Antibody Fv design against a cyanobacterial DUF1830 domain-containing protein

The site on this DUF1830 domain-containing protein from Cyanobacteriota poses a mixed chemical problem. A strand with exposed backbone groups and an aspartate runs into a short helix bearing tyrosine, leucine and arginine. A binder has to cover the hydrophobic side chains while supplying partners for the polar groups between them.

Target sequence: MLCCYVNGTSKMLMARIANIPDWRFERVIFPEERLLFEAPPHAKLEIHRNTEMGTILSDSIPCRYLRVSKISDSNRVVLSSKIA

Starting Fv: VH: EVQLVESGGGLVQPGGSLRLSCAASGLTFSSHIERWVRQAPGKGLEWVSLITILETLSYADSVKGRFIISRHNSKNILYLQMNSLRAEDTAVYFCARHDFHDDSEVWGQGTAVTVSA VL: DIQLTQSPSFLSASVGDRVTITCRASQGIDDDVAWYQQKPGRAPKLLIYADSNLASGVPSRFSGSGSGTVFTLTISSLQPEDFATYYCQQELVFPPTFGQGTKLEIK

Co-folded model of the target and the binder:
């Protein structure tokens, strides 16, 4: 299933899938970048953030909530974040 | 602490319209989803609509084409526009938010909608 | 659509009892079952998410288990405040669905 995650923060994030056997996925996401990726239905995307005290897990998101329905919807979401 | 407050419920005739609001306070930046769930008098819970992290909208088949979920991003208000209302839409409507930072979930108190002639 | 069938639909028990509520799915659901408590006139409250994870602020007497098509909620020692209706829920396969509910009354 095709998924998208948008780093709406001002900080670098690391995305990881760790709950699926033999599905190794890790990516760095720069501020304002979007990540397009394939994931199985039961996958969870972990979002890690670096702090002065070390790396922390900030979110664990079932990938089914990141499923891309249309590319235009993803672009619309990005434009909405810019307005804020 | 996150709090949700629904409003906009009331008595309406079949074929009428209502707009429900869900005002959120105490929010922090996080990945989250928001949904509407309804409960007819004396009945169980029924999912109505969902807005995903990507702002993709989904609806139960029973309301598709009649209900529109939307959000005012700067005011943190979730809406449910209900059109062409039917007697079977009579229920208490709850908004709910699930936060994937800590898997916490907050529900509003509910707002009652009665559709009768 | 995935149907969730709870058993029993109605349960009467005494304070201190061990209570078990079962949720059966019409097809396999991995670890995506949630359990909710609802008291009369109130909103539902999340108890258990992803089968067995206890929600914040929920007493440890509540536990969840199960796999495949059968899931259970257990209250190890029933308290007076546990009088409520309990629902299981899945959101792995759209549309999200709830069980029909189990009303727990205290004798």
């Amino acid at each position: 299933m095709l998924c998208c995650y948008v780093n709406g923060t001002s900080k670098m994030l690391m995305a990881r899938i760790a709950n699926i056997p033999d599905w190794r996925f890790e990516r760095v996401i720069f501020p304002e970048e979007r990540l397009l990726f394939e994931a199985p239905p039961h996958a969870k995307l972990e979002i890690h953030r670096n702090t002065e005290m070390g790396t922390i897990l900030s979110d664990s998101i079932p990938c089914r909530y990141l499923r891309v329905s249309k590319i235009s919807d993803s672009n619309r979401v990005v434009l909405s974040s810019k307005i804020a | 602490e996150v709090q949700l407050v629904e409003s906009g419920g009331g008595l309406v005739q079949p074929g009428g319209s209502l707009r429900l609001s869900c005002a959120a306070s105490g929010l922090t930046f996080s990945s989250h989803i928001e949904r509407w769930v309804r409960q007819a008098p004396g009945k169980g819970l029924e999912w109505v609509s969902l807005i995903t992290i990507l702002e993709t909208l989904s609806y139960a088949d029973s309301v598709k084409g009649r209900f529109i979920i939307s959000r005012h991003n700067s005011k943190n208000i979730l809406y449910l526009q209900m059109n062409s209302l039917r007697a079977e839409d009579t229920a208490v409507y709850f908004c709910a938010r699930h936060d994937f930072h800590d898997d916490s979930e907050v529900w509003g108190q509910g707002t009652a909608v009665t559709v009768s002639a | 659509d995935i149907q969730l069938t709870q058993s029993p639909s109605f349960l009467s028990a005494s304070v201190g009892d061990r209570v078990t509520i079962t949720c059966r799915a019409s097809q396999g659901i991995d670890d995506d079952v949630a359990w909710y408590q609802q008291k009369p006139g109130r909103a539902p409250k999340l108890l258990i998410y992803a089968d067995s994870n206890l929600a914040s602020g929920v007493p440890s007497r509540f536990s969840g288990s199960g796999s495949g098509t059968v899931f259970t909620l257990t209250i190890s020692s029933l308290q007076p405040e546990d009088f409520a209706t309990y629902y299981c829920q899945q959101e792995l396969v759209f549309p999200p669905t709830f069980g029909q509910g189990t009303k727990l009354e205290i004798k």

All structures and outcomes here come from computation, and none has been measured by experiment. Binder residues are marked HC (heavy chain) or LC (light chain) and numbered sequentially along each chain; unmarked residues belong to the target.

In the starting model, HC S31 hydrogen-bonds to D59, while HC F100 and HC H101 bond to the backbone of S60 and S58. HC I33 lies against Y65, and HC I53 and HC L54 against L66. LC D30 and LC L92 meet H42, LC D32 forms a salt bridge with R64, and LC E91 bonds to Y65 and, through its backbone, to R64. Each variant is compared with the parent sequence, the best design so far, and its mutations carry forward only if it improves on that parent.

1. Carrying HC I33W, HC I53L and LC L92G, the Fv is probably a weaker binder than the parent sequence. The original residues rest on Y65, L66 and H42 respectively, and the variant finds no reliable binding position. Tryptophan may crowd Y65 and glycine removes a side chain from H42, but the effects cannot be separated.

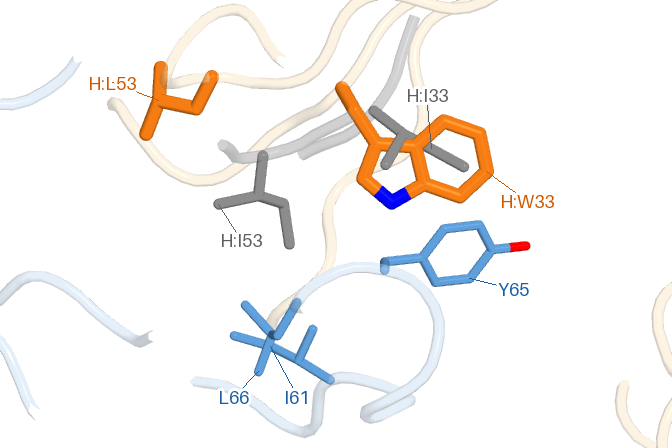
HC I53L and HC I33W near I61, Y65 and L66, with the variant laid onto the earlier pose, old side chains in gray, new ones in orange and target residues in blue. Here and below, any dashes link polar atoms that lie close in one sampled model; the text follows the consensus of the predictions, so the two can differ.

2. Taken together, HC F100L and LC D30S appear to disfavor binding in the model, which yields no dependable complex. In the parent, HC F100 spans I61, P62 and Y65 while pairing its backbone with S60, and LC D30 bonds to H42. Leucine may cover that patch less well than a flat ring, though either mutation could be responsible.

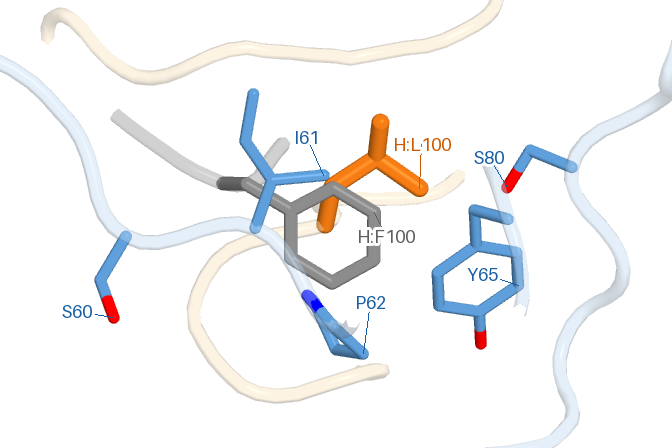
HC F100L with S60, I61, P62, Y65 and S80.

3. For the variant with HC T56S, LC D30T and LC L92I, the predicted result is a gain in binding over the parent sequence. LC T30 keeps the hydrogen bond and packing with H42, suggesting that this contact needs no negative charge. LC I92 only grazes H42 and R64, where leucine packed against H42, and HC position 56 stays marginal. The Fv shifts on the target, and the contacts do not explain the gain. All three mutations carry forward.

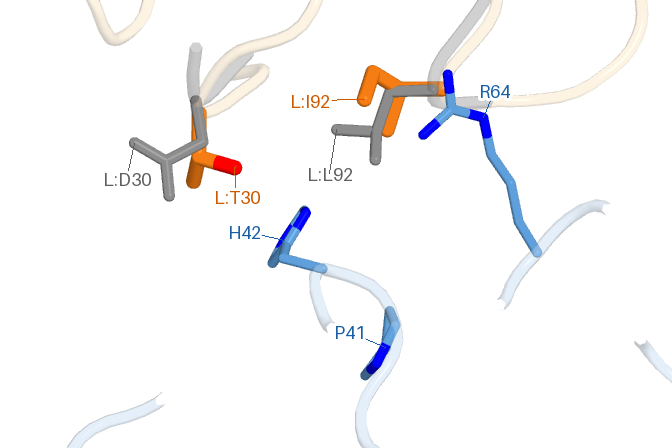
LC L92I and LC D30T with P41, H42 and R64.

4. With HC I53V and HC L54N introduced, binding to the target rises, per the model. HC V53 keeps isoleucine's contacts with I61 and L66 despite being smaller. HC L54 lay against C4 and L66; in a shifted pose, HC N54 still touches L66 and hydrogen-bonds to the backbone of both. An amide plausibly suits these main-chain groups better than a hydrocarbon, although it is not tested alone. Both mutations enter the parent sequence.

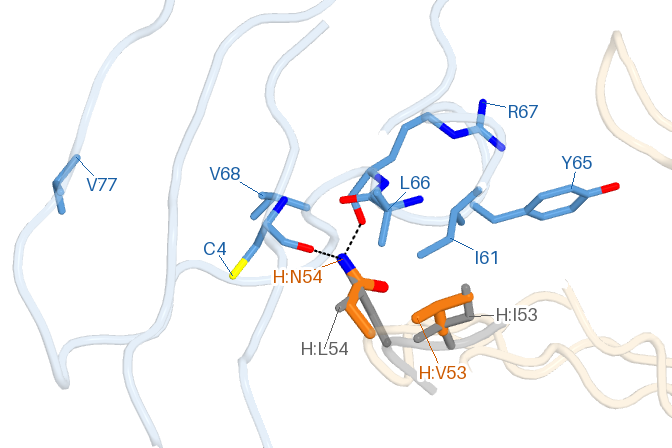
HC L54N and HC I53V with C4, I61, Y65, L66 and R67.

5. The variant combining HC T52Y, HC N54F and HC H101T is predicted to be a much weaker binder. HC Y52 extends from Y65 to R64 and R67, bonding to the latter. HC F54 lies on Y5, V6 and L66 but cannot make asparagine's hydrogen bonds, and HC T101 gives up the bond to S58 and scarcely reaches D59. The Fv moves, and HC F100 loses its backbone pairing with S60. The added aromatic contact apparently fails to repay these losses.

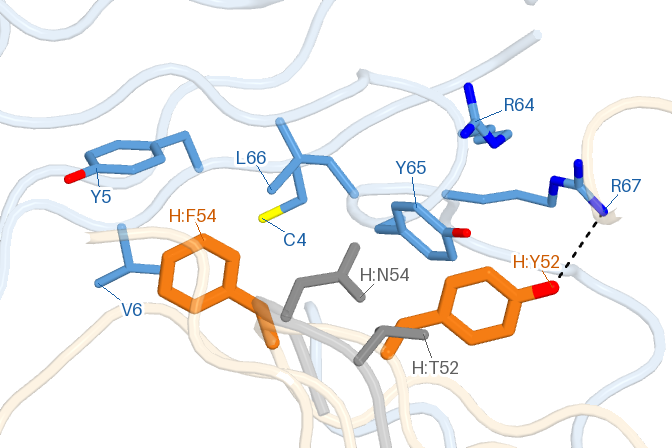
HC N54F and HC T52Y with Y5, V6, R64, Y65, L66 and R67.

6. With HC S31R, HC I33A and LC F94H, the Fv likely ranks far below the parent sequence as a binder. No credible placement emerges. HC S31 had bonded to D59 and HC I33 had covered Y65, whereas LC F94 had no consistent contact. The heavy-chain mutations are therefore the more natural suspects, but neither is isolated.

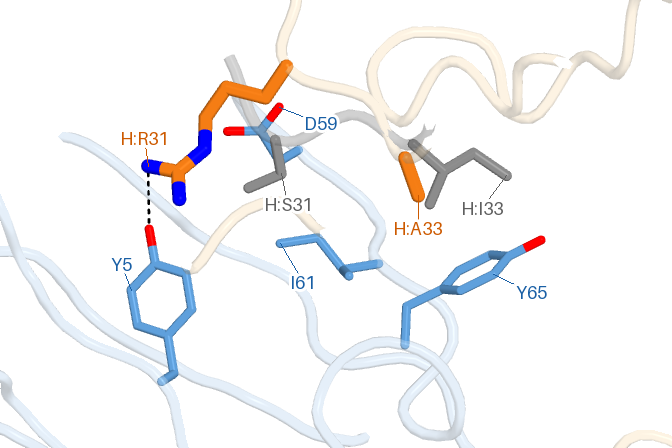
HC S31R and HC I33A with Y5, D59, I61 and Y65.

7. Carrying HC H101T alone, the Fv is probably a weaker binder. Histidine packs against S58, bonds to its backbone and uses its own backbone to engage D59. Threonine bonds only to D59, in a shifted pose, and may be too short to reach S58. This loss is smaller than in variant 5, suggesting that the other mutations there add to the cost.

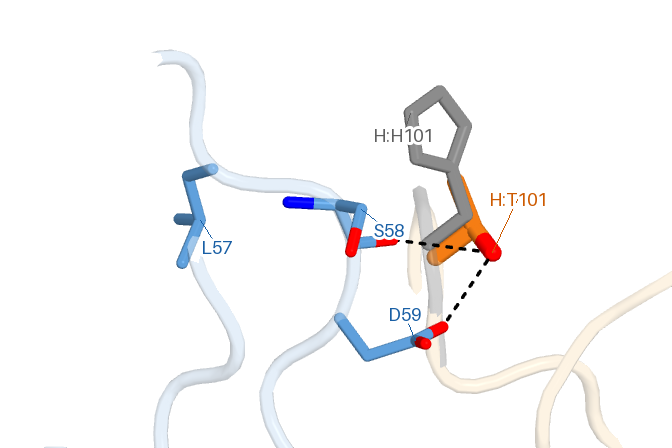
HC H101T with L57, S58 and D59.

8. Together, HC I33T, LC D31F and LC E91D appear to disfavor binding strongly in the model. HC T33 still meets Y65, and LC D91 keeps its hydrogen bonds and adds a salt bridge to R64. However, the shorter acid no longer packs on Y65, and LC F31 loses aspartate's bond to H42. As the Fv moves, HC H101 also stops packing against S58. The new ion pair does not rescue this combination.

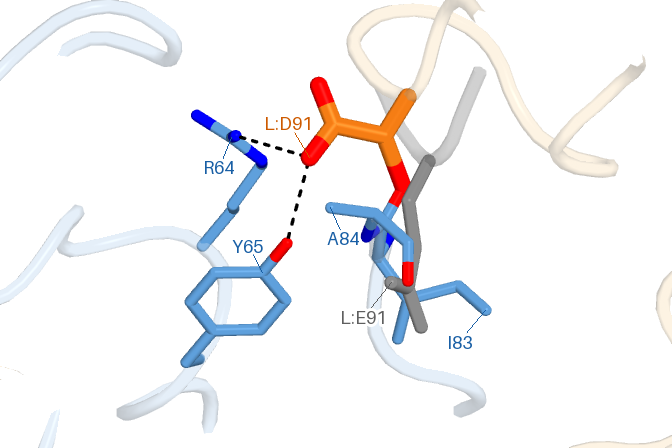
LC E91D with R64, Y65, I83 and A84.

9. For the HC S56L variant, the computed result is a loss of binding relative to the parent sequence. Serine only brushes R67 and S69, whereas leucine packs against V68 and S80, and a close approach between the like charges of HC D99 and D59 disappears. Both changes look helpful, so the contacts do not explain the loss. Perhaps this edge of the site accommodates bulk poorly.

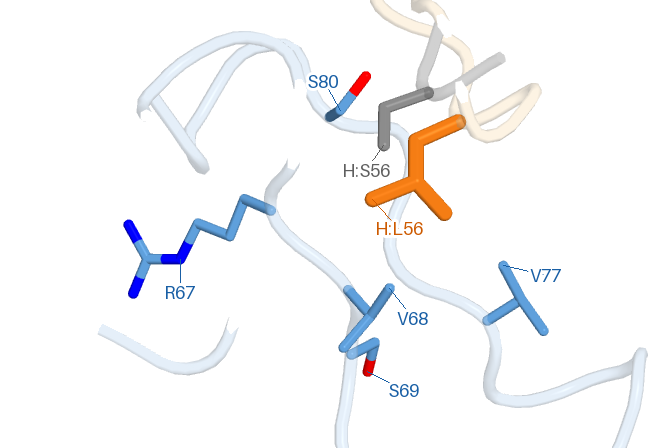
HC S56L with R67, V68, S69 and S80.

10. When HC F29L and HC S31R are tried together, modelled binding drops sharply. HC L29 loses phenylalanine's contact with T9. Arginine might be expected to pair with D59, but in the shifted complex HC R31 lies along Y5 and I61 and bonds to the V6 backbone, abandoning serine's bonds to D59. It may be too long for that partner, though the loss at T9 could also matter.

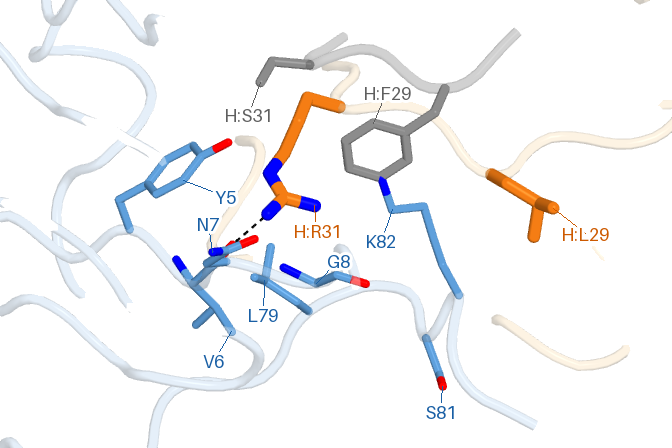
HC S31R and HC F29L with Y5, V6, N7 and G8.

11. As a variant of the parent sequence, HC S31N is predicted to be a stronger binder. Asparagine keeps a hydrogen bond to D59 and the packing on D59 and I61, while adding a bond and packing with Y5. Its amide seems long enough to bridge Y5 and D59 without overshooting. Serine's backbone bond to D59 goes, as does the bond from HC N54 to C4, while LC D32 gains packing on R64. The mutation carries forward.

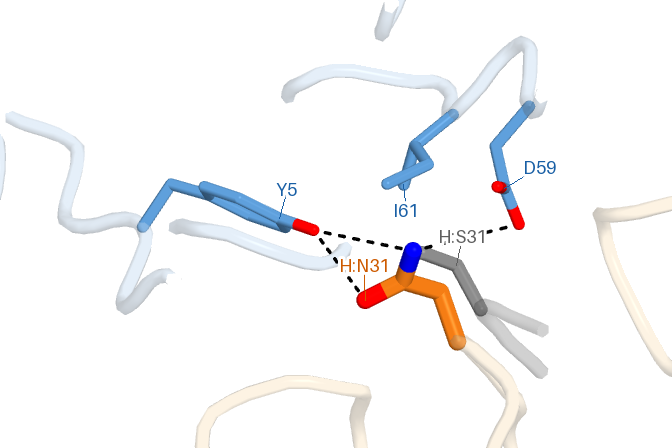
HC S31N with Y5, D59 and I61.

12. With HC S56G, LC D31L and LC E91L, the Fv likely ranks far below the parent sequence as a binder, and it settles into no reliable pose. In this parent, HC S56 bonds to the R67 backbone, LC E91 bonds to and packs on Y65, and LC D31 only skims H42. All three replacements remove side-chain hydrogen-bonding groups, a plausible shared cause.

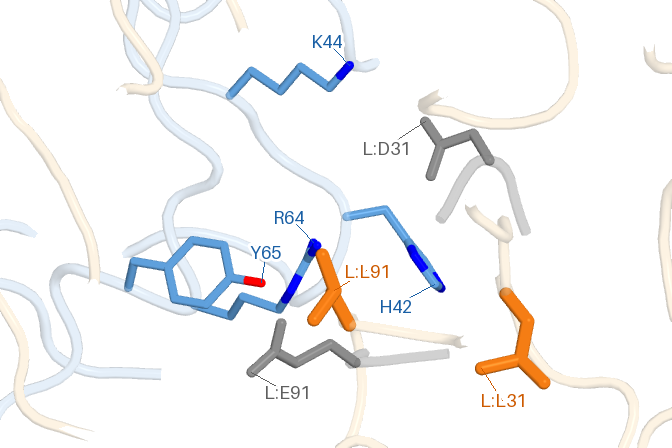
LC E91L and LC D31L with H42, K44, R64 and Y65, the variant laid onto the earlier pose.

13. Carrying HC H101Q, the Fv is probably a weaker binder than its parent. Glutamine makes only glancing contact with S58 and D59, losing the hydrogen bonds that histidine makes to each. Since threonine also fares worse here, polarity alone seems insufficient; the rigid imidazole may hold its bonding group at the right distance from the strand.

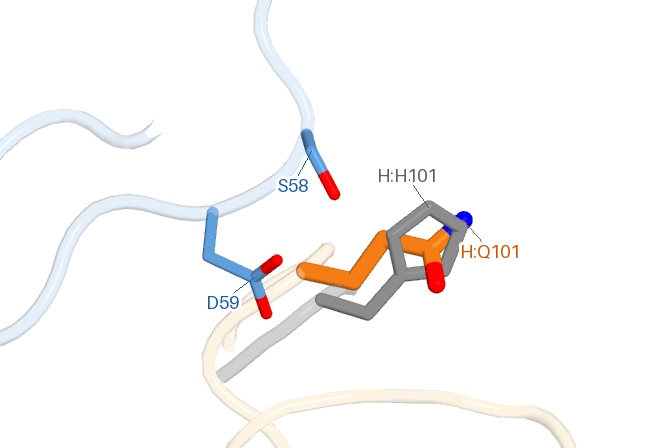
HC H101Q with S58 and D59.

14. Taken on its own, HC F100W is predicted to disfavor binding strongly. The indole keeps I61 and Y65 and reaches L66, but gives up P62 and the backbone pairing with S60. The Fv shifts, and HC N31 loses its bonds to Y5 and D59, despite new contacts elsewhere with C4, V68 and R64. The larger ring probably pushes the heavy chain out of register with the strand.

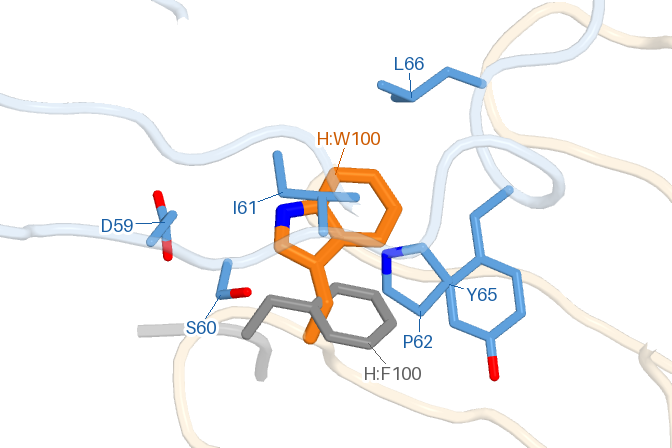
HC F100W with S60, I61, P62, Y65 and L66.

15. For the variant with HC S56L and LC I92Y, the modelled result is a large loss of binding. HC L56 trades serine's bond to the R67 backbone for packing on R67 and S69, and HC N54 also loses its bond to R67. LC Y92 stays against H42 and adds a backbone hydrogen bond, while the shifted pose gives LC D31 and LC D32 salt bridges with K44. These gains apparently do not compensate. The result agrees with variant 9, but the tyrosine's share is unknown.

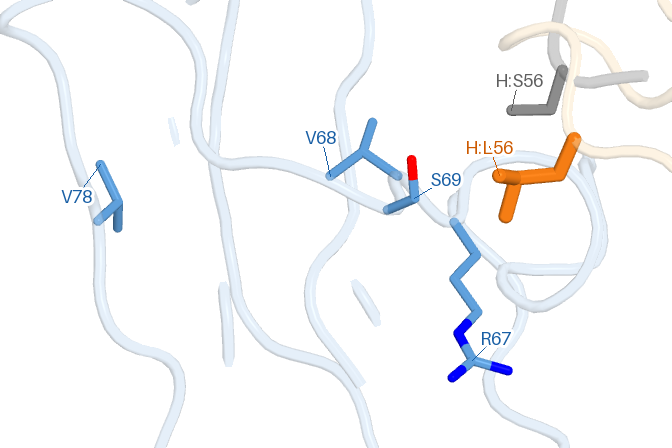
HC S56L with R67, V68, S69 and V78.

16. With HC F29K, HC N31H and HC N54Y in place, binding falls, per the model. HC K29 leaves T9 for S81, and HC H31 packs on Y5, V6 and I61 without asparagine's bonds to Y5 and D59. HC Y54 packs more broadly and bonds to the backbone of C4 and V6 instead of L66 and R67. The Fv moves and HC F100 loses its S60 pairing, so wider coverage may again come at the expense of the central hydrogen bonds.

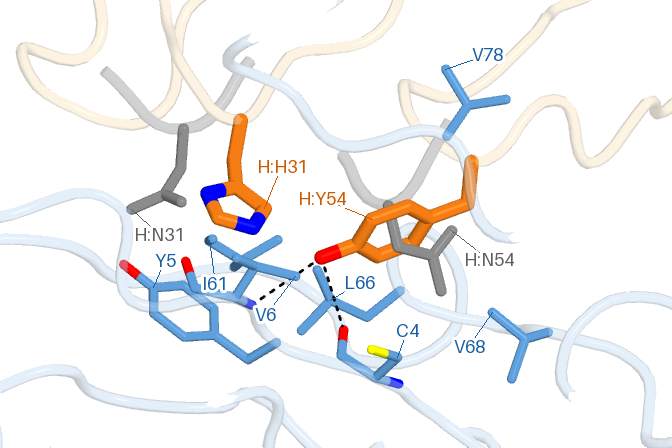
HC N54Y and HC N31H with C4, Y5, V6, I61, L66 and V68.

17. The variant with HC E55V and LC E91F is expected to be a weaker binder than the parent sequence. HC E55 has no stable contact, and valine only brushes V78. LC F91 keeps the backbone bond to R64 and the packing on Y65 but cannot hydrogen-bond to that tyrosine, and the shifted pose breaks the pairing of HC F100 with S60. Read with variant 8, this suggests that glutamate suits the position by supplying both a polar tip and packing, though no mutation here is tested alone.

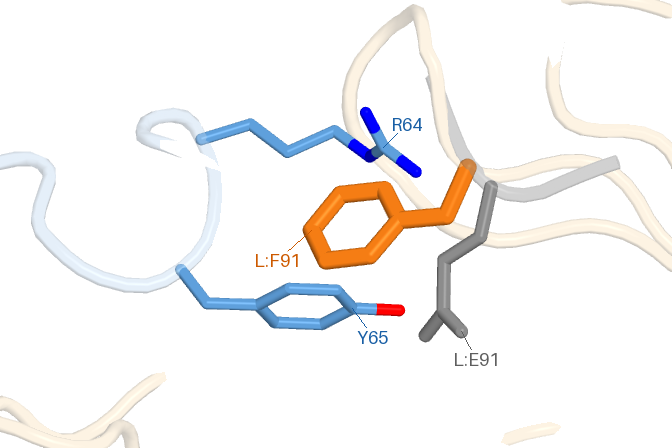
LC E91F with R64 and Y65.

The best design overall is variant 11, which carries HC S31N, HC I53V, HC L54N, HC T56S, LC D30T and LC L92I. It is predicted to bind far better than the starting Fv, with moderate confidence in the modelled interface.

Final sequence: VH: EVQLVESGGGLVQPGGSLRLSCAASGLTFSNHIERWVRQAPGKGLEWVSLITVNESLSYADSVKGRFIISRHNSKNILYLQMNSLRAEDTAVYFCARHDFHDDSEVWGQGTAVTVSA VL: DIQLTQSPSFLSASVGDRVTITCRASQGITDDVAWYQQKPGRAPKLLIYADSNLASGVPSRFSGSGSGTVFTLTISSLQPEDFATYYCQQEIVFPPTFGQGTKLEIK

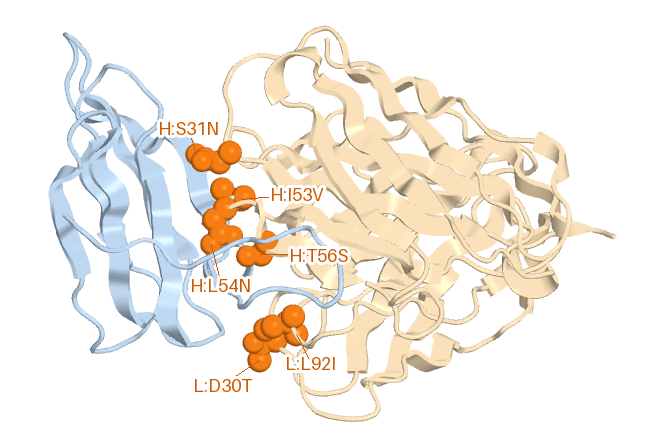
The whole final complex, with the target in pale blue, the binder in pale orange and side chains that differ from the start as orange spheres.

The predictions favor a binder that covers I61, P62, Y65 and L66 with moderately sized side chains while staying hydrogen-bonded to the S58 to S60 strand. Single mutations give the clearest evidence: phenylalanine at HC 100 to fit the patch and pair with S60, histidine at HC 101 to reach the S58 backbone, asparagine at HC 31 to bridge Y5 and D59, and serine rather than leucine at HC 56, beside R67.

Combined mutations give more tentative support to asparagine at HC 54 for the L66 and R67 backbone, branched hydrocarbons at HC 33 and HC 53 for Y65 and L66, and phenylalanine at HC 29 for T9. They also favor glutamate at LC 91 for Y65, and threonine at LC 30 with isoleucine at LC 92 for H42. The salt bridge from LC D32 to R64 and the like-charge contact between HC D99 and D59 both remain in the final model, but neither binder residue is varied.

The models argue against tryptophan at HC 100, arginine at HC 31, and aromatic rings at HC 54, the last two seen only in combinations. More generally, they disfavor extra packing or peripheral salt bridges gained at the cost of hydrogen bonds to S58, D59, S60 or the R67 backbone.